Mutations in a nanobody designed against Moritella diadenosine tetraphosphate hydrolase

The target is diadenosine tetraphosphate hydrolase from Moritella: MTQFLLHPQLVADTTLVGEFPLCQVLLTNDGNFPWLILVPKINGITEFHELTDEQQAQFLIESNAVSRLLKDGLYADKINIAALGNMVPQLHIHHVARFKEDACWPKPIWGQLPPISRTPEQAAQLITIISTTLKAGFISR

The starting nanobody, numbered sequentially along its chain: EVQLVESGGGLVQAGGSLRLSCVASGIILRRRITAWYRQPPGNERDWVATIIGRKTFYADSVKGRFTVSRDNAKNTLYLQMNSLEPEDTATYYCWDLRRKIWGQGTLVTVSS

Modelled complex:
Amino acid sequence: MTQFLLHPQLVADTTLVGEFPLCQVLLTNDGNFPWLILVPKINGITEFHELTDEQQAQFLIESNAVSRLLKDGLYADKINIAALGNMVPQLHIHHVARFKEDACWPKPIWGQLPPISRTPEQAAQLITIISTTLKAGFISR
Amino acid sequence: EVQLVESGGGLVQAGGSLRLSCVASGIILRRRITAWYRQPPGNERDWVATIIGRKTFYADSVKGRFTVSRDNAKNTLYLQMNSLEPEDTATYYCWDLRRKIWGQGTLVTVSS
Repeated sequence: MTQFLLHPQLVADTTLVGEFPLCQVLLTNDGNFPWLILVPKINGITEFHELTDEQQAQFLIESNAVSRLLKDGLYADKINIAALGNMVPQLHIHHVARFKEDACWPKPIWGQLPPISRTPEQAAQLITIISTTLKAGFISR
Repeated sequence: EVQLVESGGGLVQAGGSLRLSCVASGIILRRRITAWYRQPPGNERDWVATIIGRKTFYADSVKGRFTVSRDNAKNTLYLQMNSLEPEDTATYYCWDLRRKIWGQGTLVTVSS
């Protein structure tokens, strides 16, 4: 059995919150937004269509759980979802909570602001909220 | 203009209780993610508790001793602190995640 390996750039830019049956759930270190990334735990997958039909269905279950967390749990005005693999080819899907008063509204967040580091305690707050709220087979780390 | 104003701090003996308040203006707390943090002397701010809607979340160090609540009519966040220990000595801050704003803080000193 080949161990799943997270891309080094994702390791560097995020904190692992936990995992669903298909995806790891990562919290970005950028404190500008509540910003989660789902990464299917399958080596060698670079595009969404490379997942089997069953895996795609499972992804939607997990993505919907994260979306409900961001929209209903964190009161986001909108959720932005994107797969942007030009720099990091490993398939990873961003889920970003957007607020009308956030620093980038209404533009996409990529390329707009320098990152602001989260303190360990701000990360702990968000990780606790995320881990306690997520369902659908989520296991906190 | 958005403001968070904490009050209720003071000197208390170990084992005692205190209730902190945070009055908000310029935002309505009902649909917000609001939290208490604390900054012990000479240290960084630590997360204490968060309230979102009717759900509450606590740091391990305060579970079972502290309770966060909100009065929507008064637009006020509360922190009830029981079984206080000297390690709870800190300036306590109210925080709104969406606006990323802090209050000015209220000092709690727990003597042995």

Every structure shown or described here, and every gain or loss in binding, is a computed estimate rather than a measurement.

1. The variant with p.Arg31Tyr and p.Phe57Glu is predicted to bind far worse than the starting design, which serves as the baseline. In that design, Arg31 of CDR1 rests against target Tyr75, and Phe57 of CDR2 covers Thr128, Ile129 and Thr132 on a target helix. The variant has no reliable pose, so its contacts are unknown. A carboxylate would plausibly suit the largely nonpolar patch around target Ile129 poorly, though either mutation could contribute.

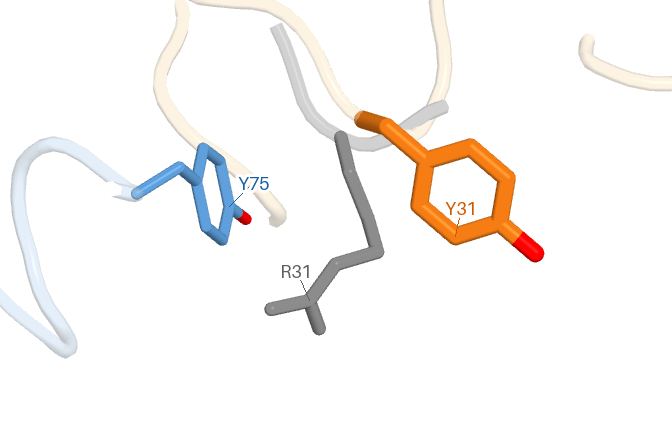
Close-up of p.Arg31Tyr on the baseline pose beside target Tyr75, with the old side chain gray, the new one orange and the target blue. Dashes in these pictures mark polar contacts in a single prediction; some don't hold up in repeat predictions, and the text doesn't count them.

2. Combining p.Gly53Thr with p.Phe57Leu gives a much poorer predicted binder. Baseline Gly53, in CDR2, hydrogen-bonds through its backbone to target Tyr75, and a branched threonine may restrict the loop shape that permits this bond. Leucine keeps position 57 hydrophobic but offers the target helix no flat ring. Both explanations are tentative, since the variant cannot be placed on the target with any certainty.

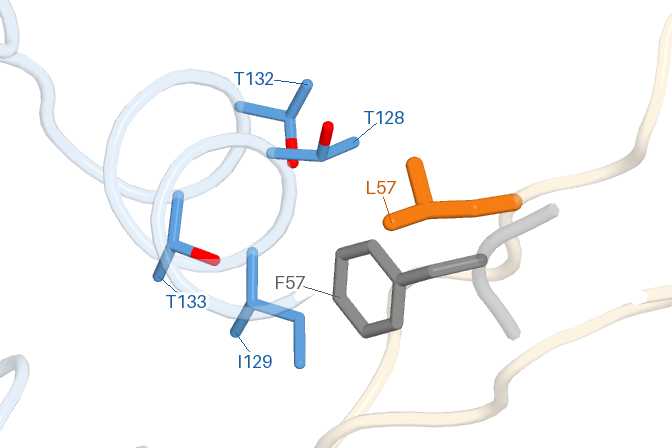
The p.Phe57Leu site with target Thr128, Ile129, Thr132 and Thr133.

3. With p.Arg31Met and p.Arg98Leu, the design comes out far behind in the prediction. Arg98 of CDR3 forms salt bridges with target Asp77 and Glu101 in the baseline and lies against target Phe99 and Glu101. Leucine cannot pair with those acids, while methionine removes another positive charge near target Tyr75. No dependable complex emerges, but lost charge pairing is a reasonable suspect.

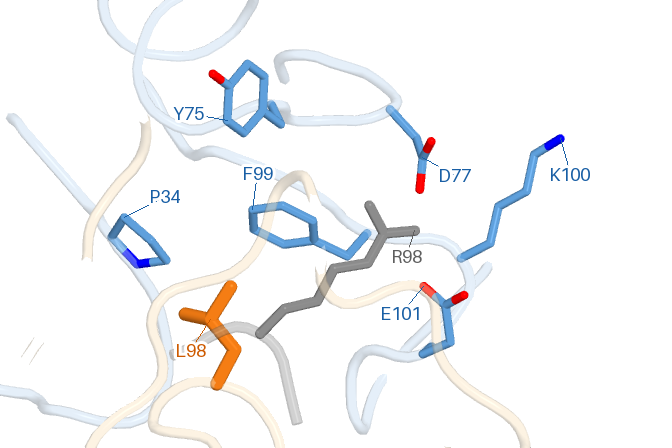
The p.Arg98Leu site among target Tyr75, Asp77, Phe99 and Glu101.

4. For p.Arg31Lys together with p.Phe57Asp, the predicted effect is strongly negative. Lysine preserves the charge beside target Tyr75, whereas aspartate replaces the ring over target Ile129 with a short, strongly hydrated acid. The latter is the harsher chemical change and echoes the glutamate of variant 1, although the pose is unresolved and the mutations cannot be separated.

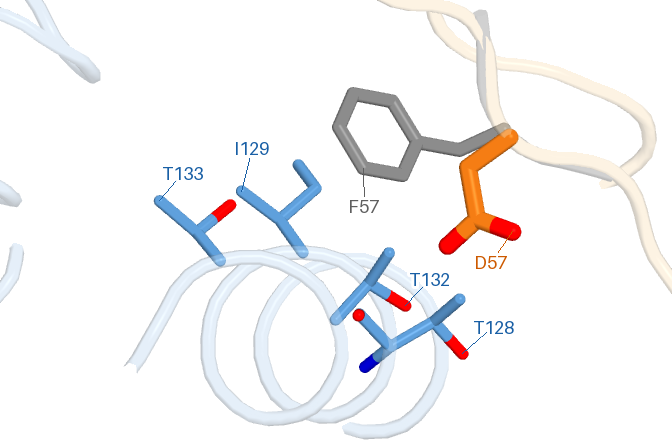
A view of p.Phe57Asp on the baseline pose, facing target Thr128, Ile129 and Thr132.

5. A variant carrying p.Ala35Asp and p.Arg98Tyr scores far below the baseline. Binder Ala35 only grazes target Gln125, and aspartate there may bring a charge into a partly covered site. Tyrosine at position 98 could in principle pack against target Phe99, but it cannot make arginine's salt bridges. The prediction offers no trustworthy arrangement in which to check either idea.

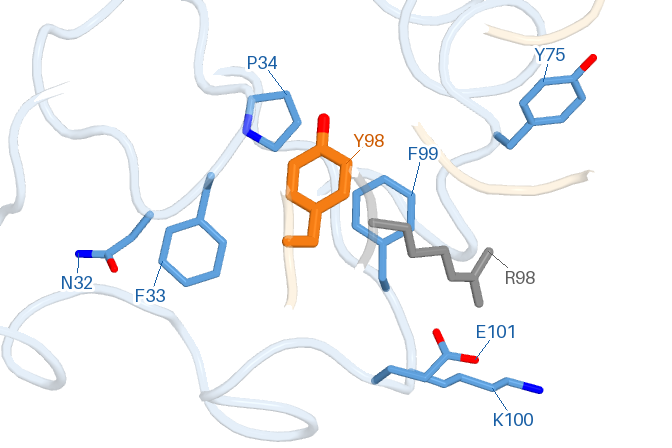
The p.Arg98Tyr site with target residues including Tyr75, Phe99 and Glu101.

6. The pair p.Arg98Tyr and p.Arg99Tyr is predicted to bind far worse. In the baseline, both CDR3 arginines form salt bridges with target Glu101, and Arg98 also reaches target Asp77. The tyrosines' contacts remain undetermined for lack of a settled pose, but neutral rings would presumably leave this acidic patch short of countercharge.

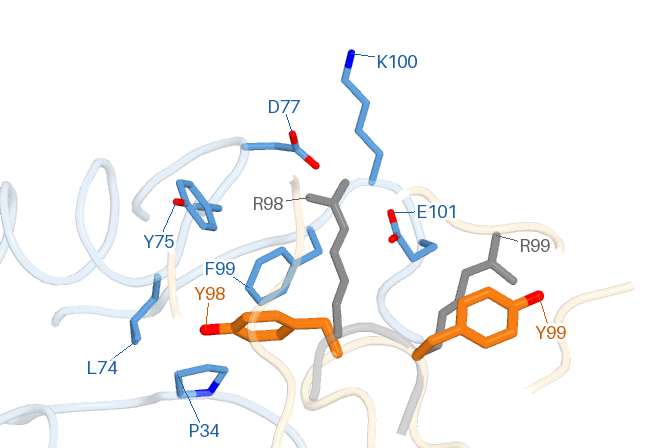
Both p.Arg98Tyr and p.Arg99Tyr on the baseline pose, near target Tyr75, Asp77, Phe99 and Glu101.

7. Introducing p.Gly53Gln and p.Phe57Tyr puts the design far behind in the prediction. Tyr57 covers target Thr128, Ile129 and Thr132, as phenylalanine does. Gln53 leans on target Tyr75, but the backbone hydrogen bond made by glycine disappears, and neighboring binder Ile52 loses its own packing against that tyrosine. The contacts therefore point toward a disturbed CDR2 around position 53, without excluding a cost from the added hydroxyl at position 57.

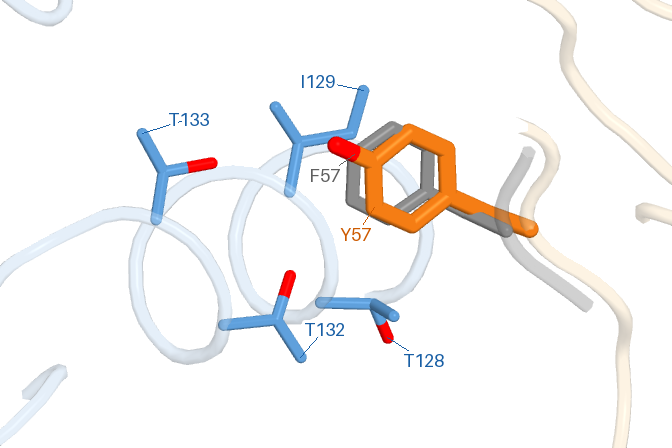
Close-up of p.Phe57Tyr against target Thr128, Ile129, Thr132 and Thr133.

8. The variant with p.Arg32His and p.Arg99Ile is predicted to bind better. Each arginine gives up a salt bridge to target Glu101: His32 merely brushes target Tyr75, and Ile99 packs against the glutamate instead. Binder Arg98 gains a hydrogen bond to the backbone of target Tyr75 and keeps its salt bridges, though it stops packing against Glu101. Binder Arg31 also loosens its contact with Tyr75. Fewer arginines around one acid may let Arg98 settle more favorably, but neither mutation can be credited alone. Both enter the new baseline.

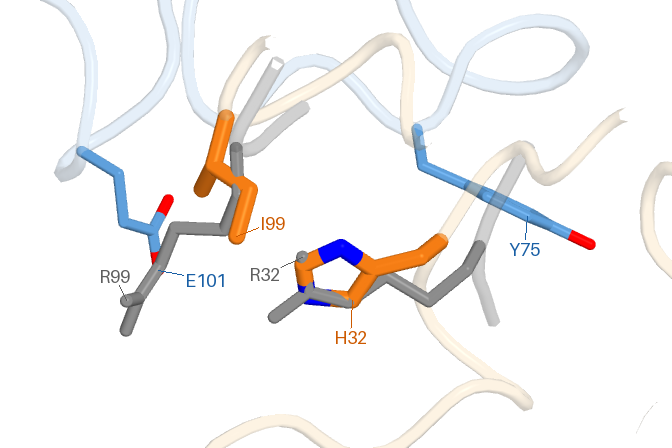
The p.Arg32His and p.Arg99Ile sites with target Tyr75 and Glu101.

9. Adding p.Arg31Ser and p.Arg98Lys yields a poorer predicted binder than the new baseline. Position 31 skims target Tyr75 with either side chain. Lys98 retains the packing against target Phe99 and the salt bridge to target Glu101, but loses the bridge to Asp77 and the hydrogen bond to the Tyr75 backbone. This suggests that charge alone is insufficient: arginine's broad guanidinium group can span partners that lysine's compact ammonium group does not reach together.

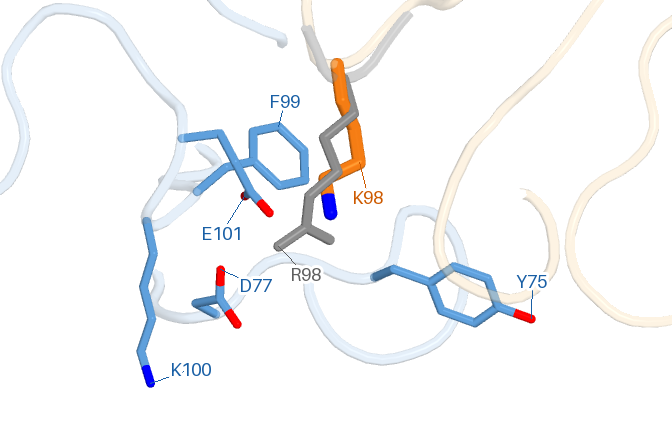
A view of p.Arg98Lys with target Tyr75, Asp77, Phe99 and Glu101.

10. With p.Ile33Thr and p.Ile99Arg, the design comes out ahead in the prediction. Binder Ile33 packs against target Leu74, whereas the smaller, more polar Thr33 lightly touches target Gly73, Leu74, Gln125 and Ile129. The restored Arg99 lies against target Glu101, as isoleucine does, without regaining its original salt bridge. These contacts do not readily explain the gain. The variant becomes the baseline, carrying His32, Thr33 and Arg99.

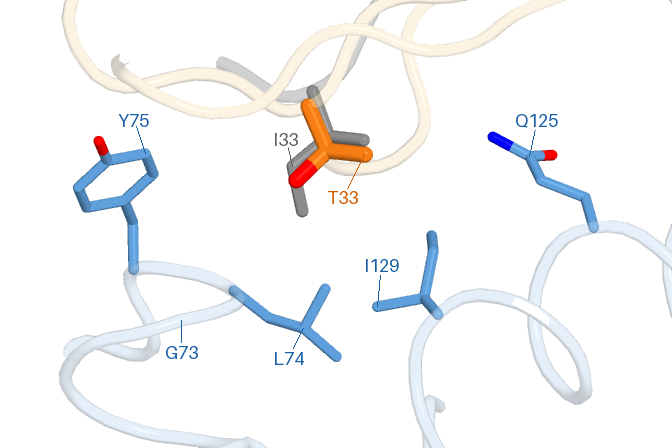
The p.Ile33Thr site among target Gly73, Leu74, Tyr75, Gln125 and Ile129.

11. The predicted effect of p.Thr33Ser with p.Ala35Leu is strongly negative. Both baseline residues make only glancing contacts, each approaching target Gln125. Serine removes a methyl group, while leucine adds considerable bulk near this glutamine, which hydrogen-bonds to binder Tyr37 and Thr50. Crowding is a plausible cause, but there is no reliable model of the complex to confirm it.

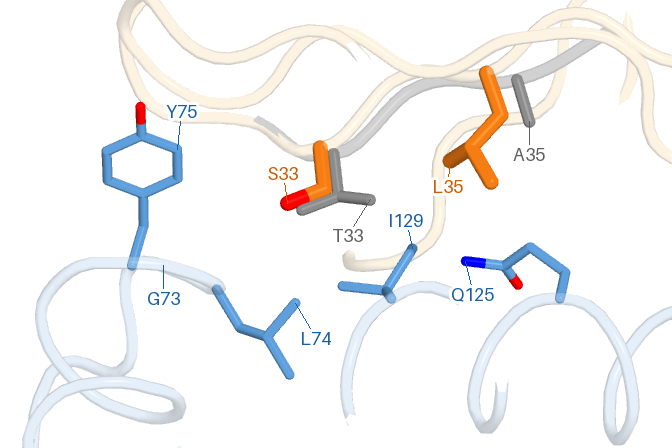
Close-up of p.Thr33Ser and p.Ala35Leu with target Gly73, Leu74, Gln125 and Ile129.

12. Carrying p.Arg31Lys and p.Lys100Gln, the binder scores below the baseline. Lys31 packs against target Tyr75, which arginine only grazes. Gln100 keeps lysine's hydrogen bond to the backbone of target Asn32 and adds one to that of target Gly31, while binder Trp47 gains a bond to target Gln125. However, binder Gly53 loses its backbone bond to Tyr75, and binder Tyr37 and Leu97 lose their packing against target Gln125 and Leu126, respectively. The new contacts apparently fail to repay these losses.

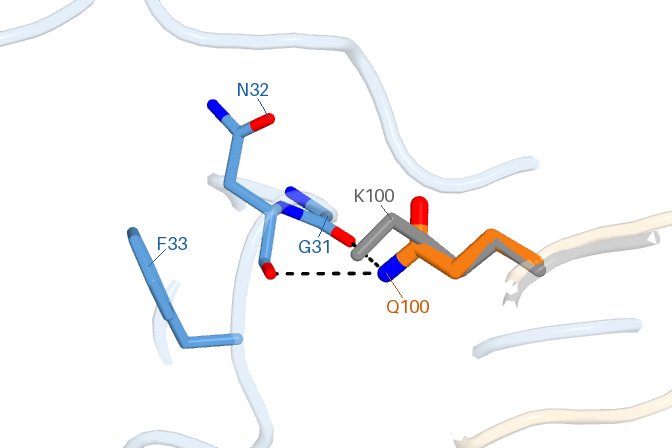
The binder's p.Lys100Gln site beside target Gly31, Asn32 and Phe33.

13. The combination of p.Arg31Val and p.Leu97Tyr is a far poorer predicted binder. Baseline Arg31 has little contact with the target, but Leu97 of CDR3 meets target Leu126 in an aliphatic pairing. A longer, rigid ring with a hydroxyl may not fit that space. This remains an inference, as the variant finds no well-defined position on the target.

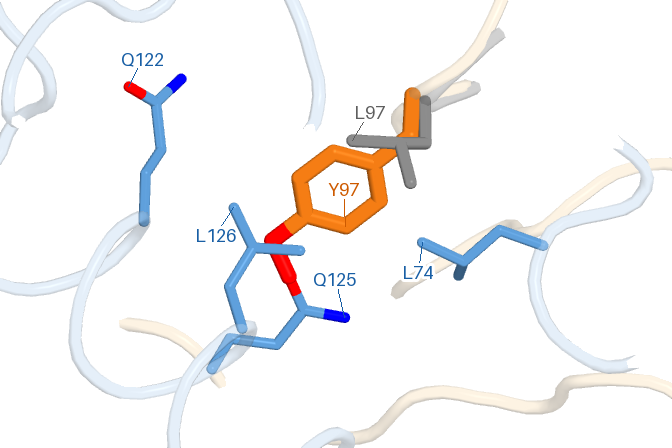
A view of p.Leu97Tyr with target Leu74, Gln122, Gln125 and Leu126.

14. With p.Thr50Met and p.Leu97Phe, the variant scores far below the baseline. Met50 trades threonine's hydrogen bond to target Gln125 for packing against target Ile129 and Thr132. Phe97 contacts target Leu74, Gln125 and Ile129 in place of Leu126. Elsewhere, binder Thr33 bonds to the backbone of target Gly73, binder Arg45 pairs with target Glu121, and binder Trp95 meets Gln125. Yet binder Tyr37 loses its hydrogen bond to Gln125 and its packing against target Glu121 and Gln122. The larger side chains seem to shift the interface and strip the glutamine of its polar partners.

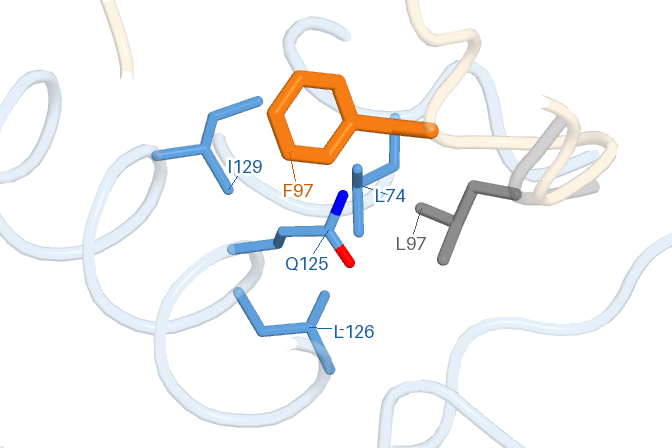
The p.Leu97Phe site among target Leu74, Gln125, Leu126 and Ile129.

15. A design bearing p.Ile52Pro and p.Phe57Leu is predicted to bind much worse. Baseline Ile52 spans target Tyr75 and Ile129, next to the helical patch under Phe57. Proline constrains the backbone and removes an amide hydrogen, so it may reshape CDR2 while leucine reduces the loop's packing surface. The modelled placement is too uncertain to reveal the new contacts.

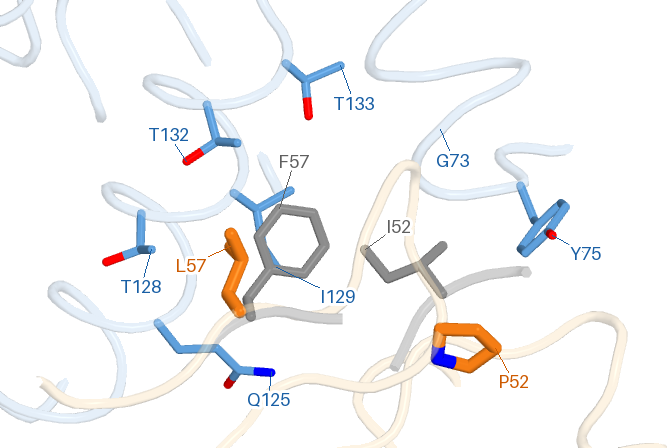
Both p.Ile52Pro and p.Phe57Leu on the baseline pose, with target Tyr75, Thr128, Ile129 and Thr132.

16. Pairing p.Ile52Leu with p.Arg98His leaves the variant far behind in the prediction. Histidine is shorter than arginine and mostly neutral, so it is unlikely to maintain the links to target Asp77, Glu101 and the Tyr75 backbone. Leucine's different branching may also alter the fit against target Tyr75 and Ile129. Neither possibility can be checked without a credible pose.

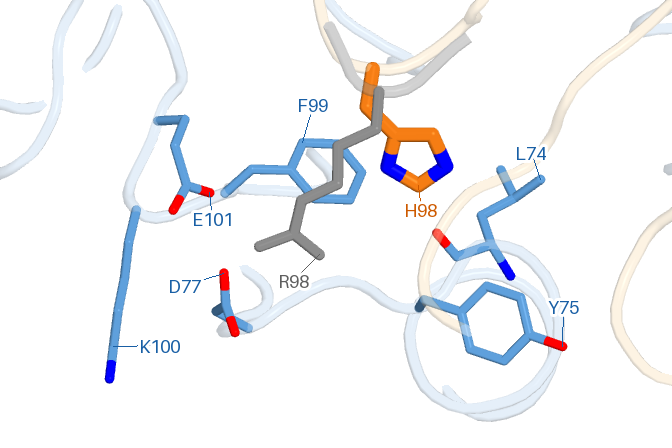
Close-up of p.Arg98His with target Tyr75, Asp77, Phe99 and Glu101.

The best design overall is variant 10, which differs from the start only by p.Arg32His and p.Ile33Thr and is predicted to bind far better, in a well-defined pose: EVQLVESGGGLVQAGGSLRLSCVASGIILRRHTTAWYRQPPGNERDWVATIIGRKTFYADSVKGRFTVSRDNAKNTLYLQMNSLEPEDTATYYCWDLRRKIWGQGTLVTVSS

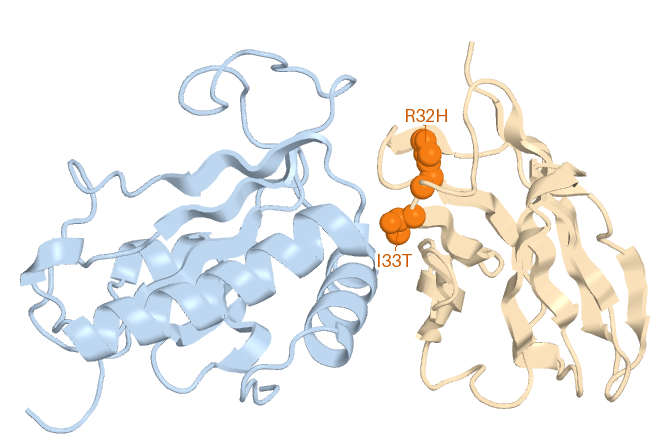
The whole final complex, with the target pale blue, the binder pale orange and the side chains from p.Arg32His and p.Ile33Thr as orange spheres.

Because every variant carries paired mutations, the preferences of individual positions are inferred. At the target's acidic patch, the predictions favor arginine at binder position 98, where it joins target Asp77, Glu101 and the Tyr75 backbone. Binder Arg99 and Lys100 follow it, touching target Glu101 and Asn32. Along the target helix, the favored binder has Phe57 and Ile52 over Ile129, an aliphatic Leu97 against Leu126, Trp47 across Glu121, Gln125 and Thr128, and the hydroxyls of Tyr37 and Thr50 bonded to Gln125. It keeps glycine at position 53 for the backbone bond to target Tyr75, and a small alanine at position 35. In CDR1, lightly touching His32 and Thr33 together are preferred to the original arginine and isoleucine.

The predictions disfavor designs that replace Arg98, even with lysine, put acids at position 57, enlarge positions 35, 50, 53 or 97, or introduce proline at position 52. They also disfavor gaining new contacts at the expense of the existing hydrogen bonds to target Tyr75 and Gln125.